Minibinder variants against the PqqA binding protein

The target was the PqqA binding protein from Alphaproteobacteria, or possibly one domain of it. Its site consisted of helical surfaces and a connecting loop, with hydrophobic side chains flanked by acidic ones.

Target sequence: MSVDPNEKPFLPRGVRLHFDKVRDDWVLLAPERAIRLDDIGLAILNELDGERSLSMIATSLAEKYGAPADQVATDCVEFLQSLVDRRFVELRQ

The starting design was a minibinder of 89 residues: SLREYAERLTARFLRSRAKLLMIGEDEVAAKLLANYQGFRRGLEENRRDPRKVRIQQKFFARYLRSIRLEYLAPRFGNEGAAEDEADER

In silico complex, binder last:
Amino acid sequence: MSVDPNEKPFLPRGVRLHFDKVRDDWVLLAPERAIRLDDIGLAILNELDGERSLSMIATSLAEKYGAPADQVATDCVEFLQSLVDRRFVELRQ
Amino acid sequence: SLREYAERLTARFLRSRAKLLMIGEDEVAAKLLANYQGFRRGLEENRRDPRKVRIQQKFFARYLRSIRLEYLAPRFGNEGAAEDEADER
């Protein structure tokens, strides 16, 4: 299941961002598992809305953070691909 | 600190650009410069928001790492790998 820049990533039902007050950090939480997020991962996941394509999200992040657009797109693909493979993120057309 | 991180990234940018020019990657060096200028503009625009600045710096650090791996490592080996890891942390 390869990530396509024209597809629209979203958090499936039961998966959400959660702030862990004990550890003072953000996690991506699913019913029986969680993963910890770094700053870039959190920034990417905050942009997911199921309405914008990956390419639109990458453009928005590049503008918001003054970052090279091609590098942001590469980082988004790498990060979201790993989460799609682990079933934390889904894609729709 | 955020200032120290920005200074390290500027130093890495300068070294990376010099190496790209040395090996004849003039177009990549020009793109790196343009992206560095965008990075500096973004830092100034977001200077009052430390979280945005930190994210900007991490994105630029990843860009410098990709330049090193794609263009510089074939000619210079793993020079700079430890800096990449420290800066992405």

The binder's helix 3 lay across target I40, Y65 and V72, with basic side chains reaching target D39 and D75, while helix 2 ran beside the target's K64 to D70 stretch. All structures were computed, and every verdict on binding came from a prediction about the interface, with nothing measured. Each step made one edit to the template, meaning the best design up to that point, and was compared with it. Edited residues always belong to the binder.

Step 1. F59→N replaced a helix 3 ring that rested against target I40, Y65, A67, V72 and D75. Predicted binding was far weaker, and the template kept F59. The variant could not be placed on the target with confidence. A small, polar amide was probably a poor substitute for a ring among these mostly hydrophobic residues.

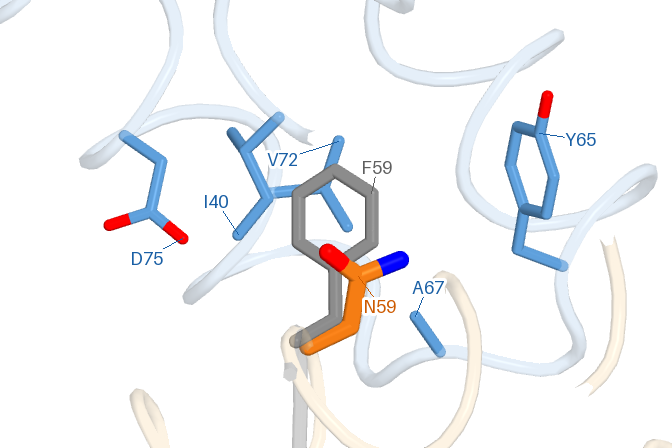
F59→N, laid onto the earlier design's pose, with the old side chain in gray, the new one in orange and target I40, Y65, A67, V72 and D75 in blue. The close-ups each come from a single predicted structure, whose polar contacts are dashed; the text goes by what most predictions agree on, which may be fewer bonds.

Step 2. Y63→F removed the hydroxyl from a helix 3 tyrosine that touched target P68 and Q71. The variant underperformed in silico and was set aside. F63 still met P68 but no longer Q71, which binder R62 now touched. The hydroxyl may have given the ring a polar edge suited to the glutamine.

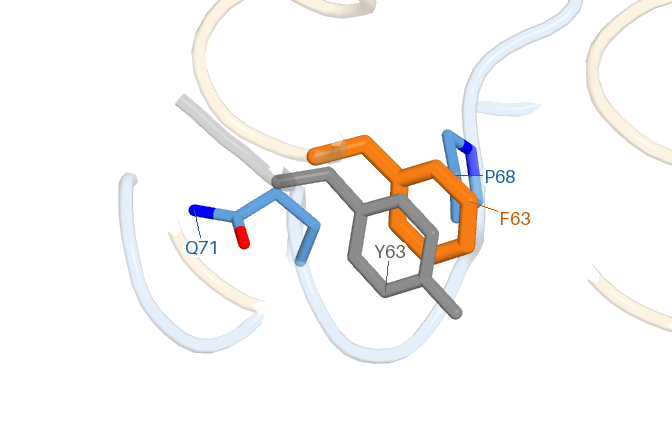
Y63→F beside target P68 and Q71.

Step 3. G38→R put a long, basic side chain on helix 2, where glycine had only grazed target G66. The result was a predicted gain, and this variant became the template. R38 lay against G66 and hydrogen bonded to the backbone of target A62 and A67. It probably helped by spanning a gap to the loop, whose exposed backbone offered partners that glycine could not reach.

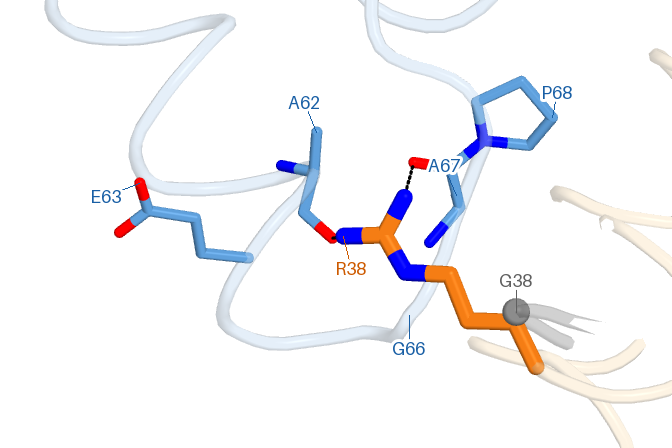
G38→R with target A62, E63, G66, A67 and P68.

Step 4. Y63→S took away the ring that leaned on target P68 and Q71. A large predicted loss followed, so Y63 stayed. Serine made only faint contact with either residue, and binder R38 lost its hydrogen bonds to the target backbone. Since phenylalanine had cost less, the ring itself seemed important, consistent with the way aromatic faces stack against proline.

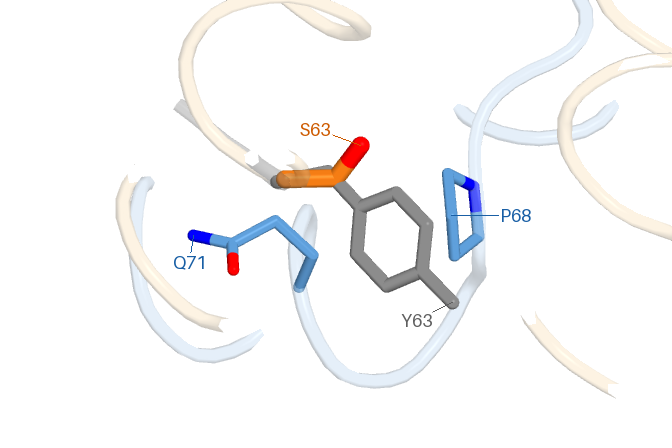
Y63→S near target P68 and Q71.

Step 5. I55→M exchanged a branched helix 3 residue, in contact with target A43 and Y65, for a longer and more flexible one. Predicted binding was about the same, and the edit was not kept. M55 touched target D39, I40 and Y65, while binder R38 and Q56 lost their hydrogen bonds to the target backbone. The new packing may have offset those losses, or the bonds may have contributed little.

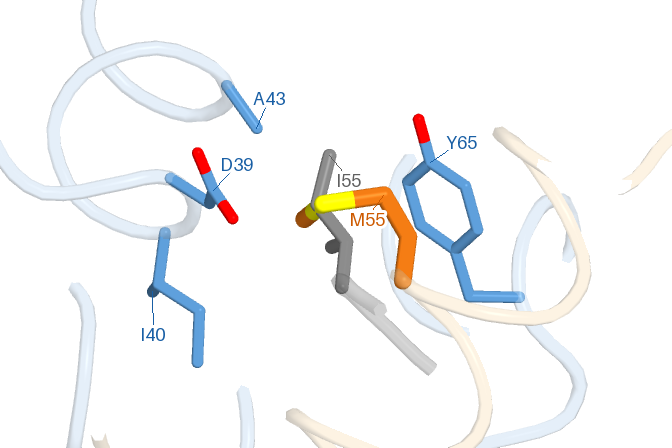
I55→M among target D39, I40, A43 and Y65.

Step 6. K52→A shortened a helix 3 lysine that lay along target K64 and Y65. The variant performed on a par with the template in silico, and K52 remained. Alanine still reached Y65, and binder F59 regained a contact with target D75 that the template lacked. The lysine's length and charge appeared dispensable.

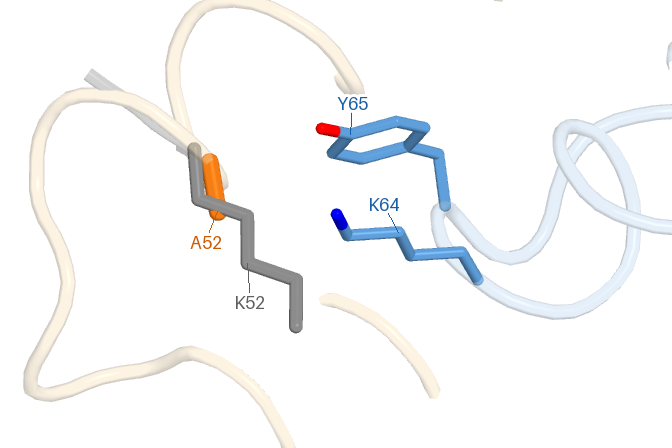
K52→A next to target K64 and Y65.

Step 7. K58→S replaced a helix 3 lysine that formed a salt bridge with target D39 and touched target I40. There was no clear predicted gain or loss, and the template stood. Serine kept the I40 contact without the bridge. That ion pair probably added little, perhaps because binder R54 also paired with D39.

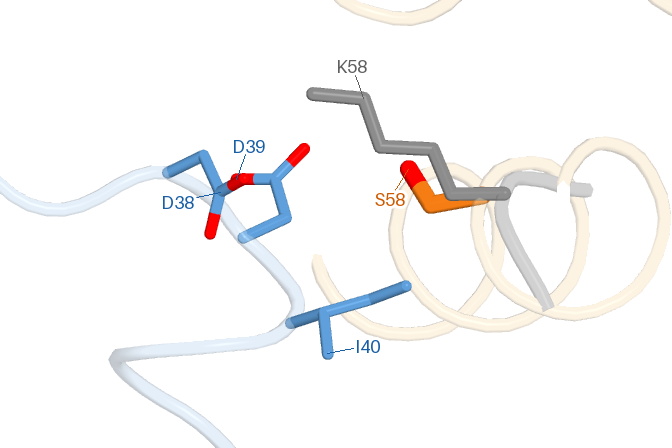
K58→S with target D38, D39 and I40.

Step 8. R51→M removed a charge from helix 3, at a position that only skimmed target D39, L42 and N46. Predicted binding hardly moved, so R51 was retained. Methionine had just a glancing contact with D39, and binder R54 settled against that same aspartate. Position 51 seemed too peripheral for this exchange to matter.

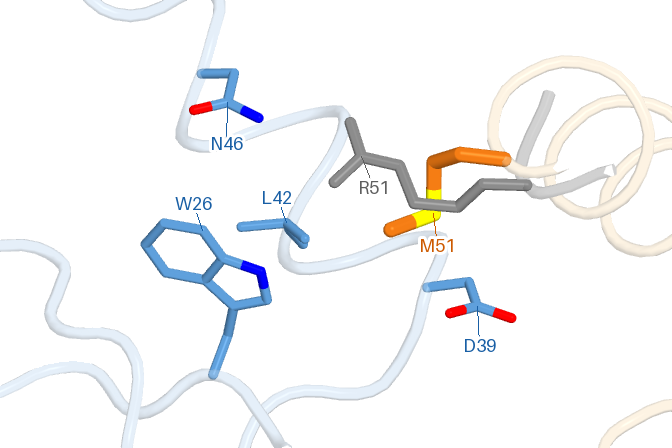
R51→M near target W26, D39, L42 and N46.

Step 9. Q56→L made a helix 3 position hydrophobic where glutamine had rested on target Y65 and hydrogen bonded to its backbone. This variant was predicted to bind far worse and was dropped. Leucine touched target Y65 and G66 but made no hydrogen bond, and added packing from binder R54 and F59 did not compensate. A likely cost was pressing a bulky, nonpolar group against polar backbone, denying it both a partner and access to water.

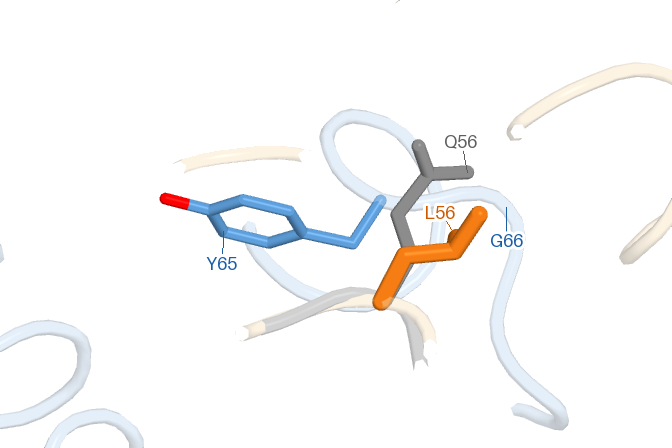
Q56→L beside target Y65 and G66.

Step 10. F59→V put a small, branched hydrophobic residue in place of the ring that sat against target I40, Y65, A67 and V72. The predicted loss was large, and F59 again stayed. No reliable binding arrangement emerged. Taken with the asparagine variant, this suggested that hydrophobic character was insufficient without the size to fill the site.

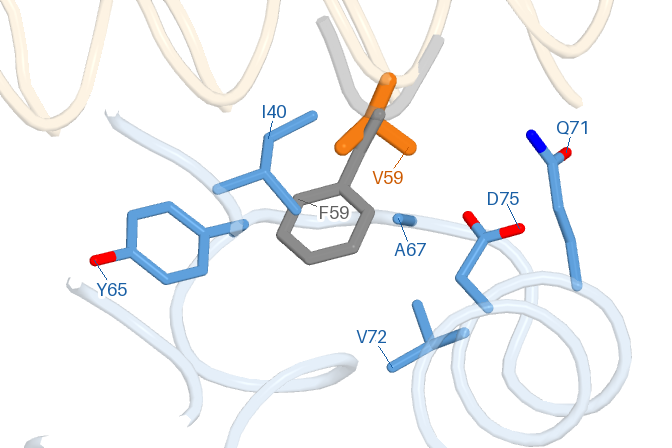
F59→V with target I40, Y65, A67, Q71, V72 and D75.

Step 11. F59→W enlarged the same ring, whose neighbors were target I40, Y65, A67 and V72. The variant outperformed the template in silico and replaced it. W59 kept those contacts, extended to target I44 and L61, and hydrogen bonded to target D75. Binder R62 traded a salt bridge with target E78 for one with target D38 and lost its packing against D75. The indole probably suited the pocket because it filled more hydrophobic space while offering an NH to the acidic rim.

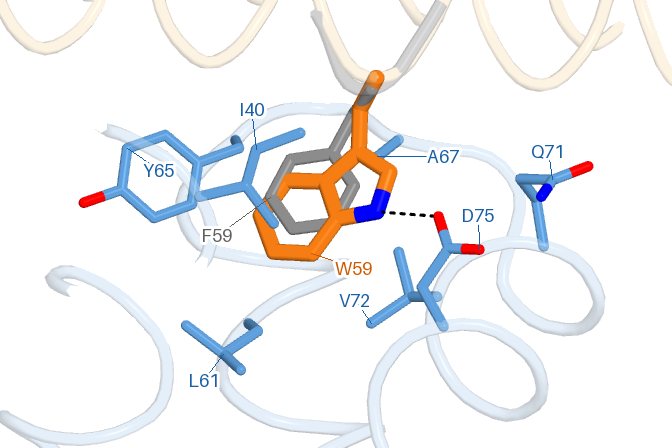
F59→W among target I40, L61, Y65, A67, Q71, V72 and D75.

Step 12. Q56→S shortened the glutamine that contacted target Y65 and bonded to its backbone. Predicted binding was stronger, and the edit was carried forward. Serine preserved both interactions, and a backbone-to-backbone hydrogen bond appeared between binder F39 and target G66, although binder K52 lost touch with target K64. The smaller side chain may have let the target loop settle closer to helix 2.

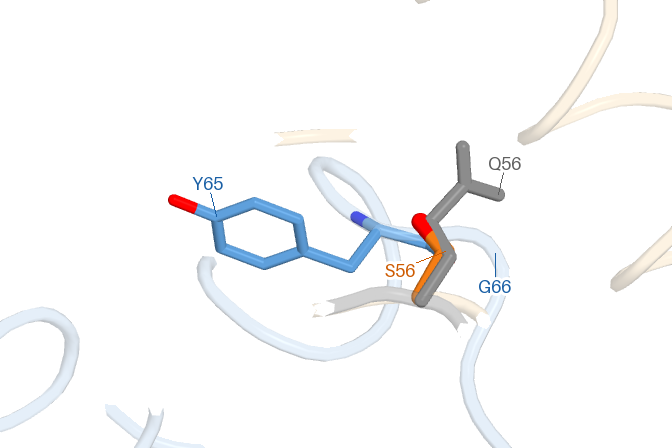
Q56→S next to target Y65 and G66.

Step 13. R38→E reversed the charge of the helix 2 arginine, which by now lay against target G66 without its earlier hydrogen bonds. The two designs were predicted to bind about equally well, and R38 stayed. Glutamate only brushed G66, while binder R41 gained a hydrogen bond to the backbone of target E63. A positive charge at 38 thus seemed unnecessary in this template, possibly because neighboring residues now held the loop.

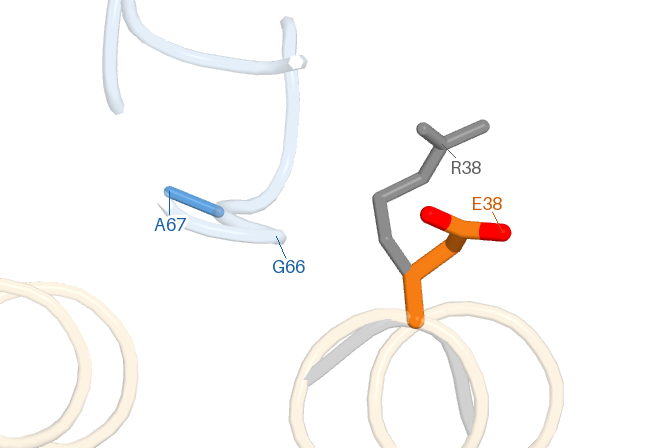
R38→E near target G66 and A67.

Step 14. K52→F introduced a ring where lysine touched target Y65. Predicted binding was essentially unchanged, and the edit was not adopted. F52 met both target K64 and Y65, but binder F39 and N46 lost their hydrogen bonds to the target backbone, and binder S56 lost its packing against Y65. The extra contact may have been balanced by a poorer fit nearby.

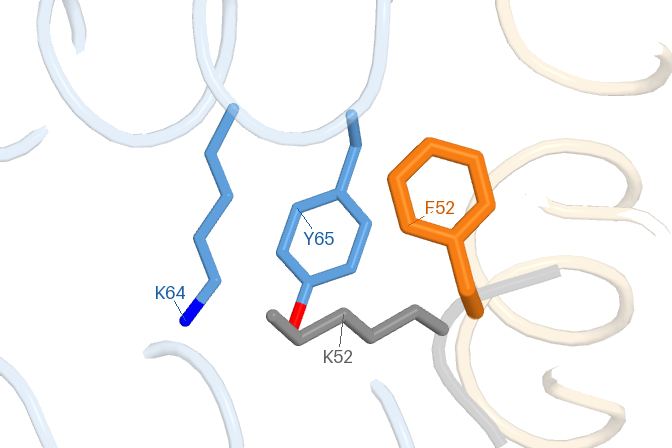
K52→F with target K64 and Y65.

Step 15. N35→Y placed a large aromatic residue on helix 2, where asparagine sat against target P68. The variant underperformed by a wide margin in silico, and N35 was kept. Tyrosine also lay against P68, so the contacts did not explain the result. There may have been too little room for a ring beside the loop.

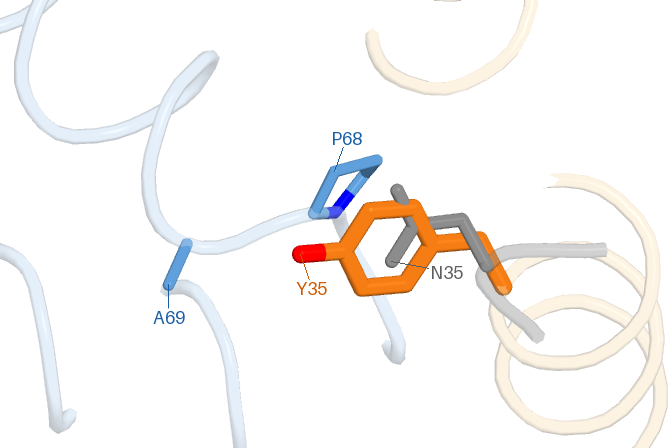
N35→Y beside target P68 and A69.

Step 16. S56→G removed the side chain that touched target Y65 and hydrogen bonded to its backbone. Predicted binding stayed about level, leaving S56 in the template. Glycine scarcely reached Y65, and binder F60 gained a contact with target P68. The hydrogen bond therefore appeared dispensable when the residue was small, which pointed to nonpolar bulk as leucine's likelier problem.

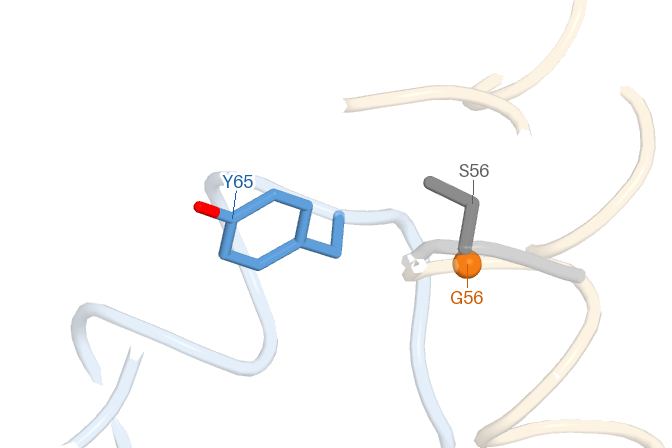
S56→G next to target Y65.

Step 17. R54→K substituted a shorter basic residue for the helix 3 arginine that formed a salt bridge with target D39. The edit was roughly neutral in silico and was not carried forward. Lysine lost the bridge and made only marginal contact with D39. As at position 58, a single ion pair with this aspartate seemed expendable.

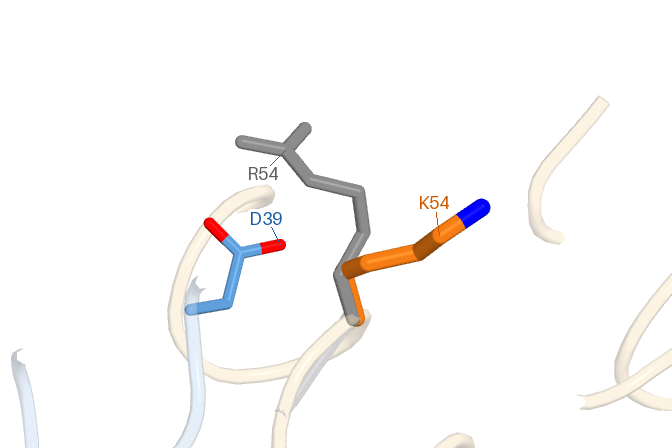
R54→K near target D39.

The best design was the template from step 12, carrying G38→R, Q56→S and F59→W. It was predicted to bind far better than the starting design, and its interface was modelled with confidence.

Final sequence: SLREYAERLTARFLRSRAKLLMIGEDEVAAKLLANYQRFRRGLEENRRDPRKVRISQKWFARYLRSIRLEYLAPRFGNEGAAEDEADER

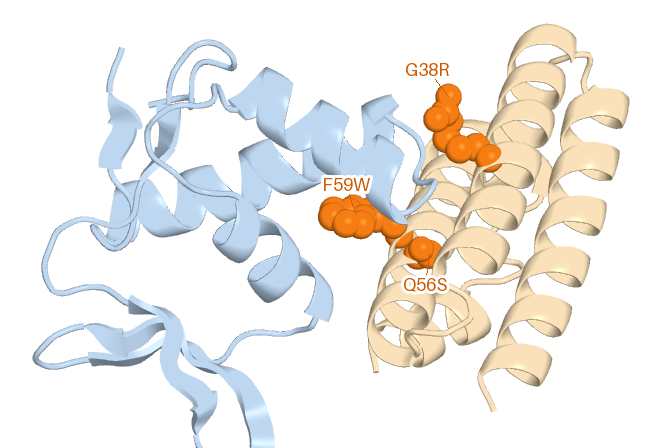
The whole final complex, with the target in pale blue, the binder in pale orange and the side chains that differ from the start as orange spheres.

For this target, the predictions favored a large aromatic residue at binder position 59, seated among target I40, I44, L61, Y65, A67 and V72. Tryptophan did best and also bonded to target D75. At 63 they favored tyrosine against target P68 and Q71. At 56, facing the backbone of target Y65, they favored a small residue, with serine ahead of glutamine and glycine about equal to serine. Beside the target loop, asparagine was preferred to tyrosine at 35 and arginine to glycine at 38, although glutamate matched arginine in a later template.

Binder positions 51, 52, 54, 55 and 58 tolerated the edits tried. Either salt bridge to target D39 could be given up, but removing both was not tested. The predictions argued against shrinking 59, removing the hydroxyl or especially the ring at 63, and placing bulky residues against the loop, as with leucine at 56 or tyrosine at 35.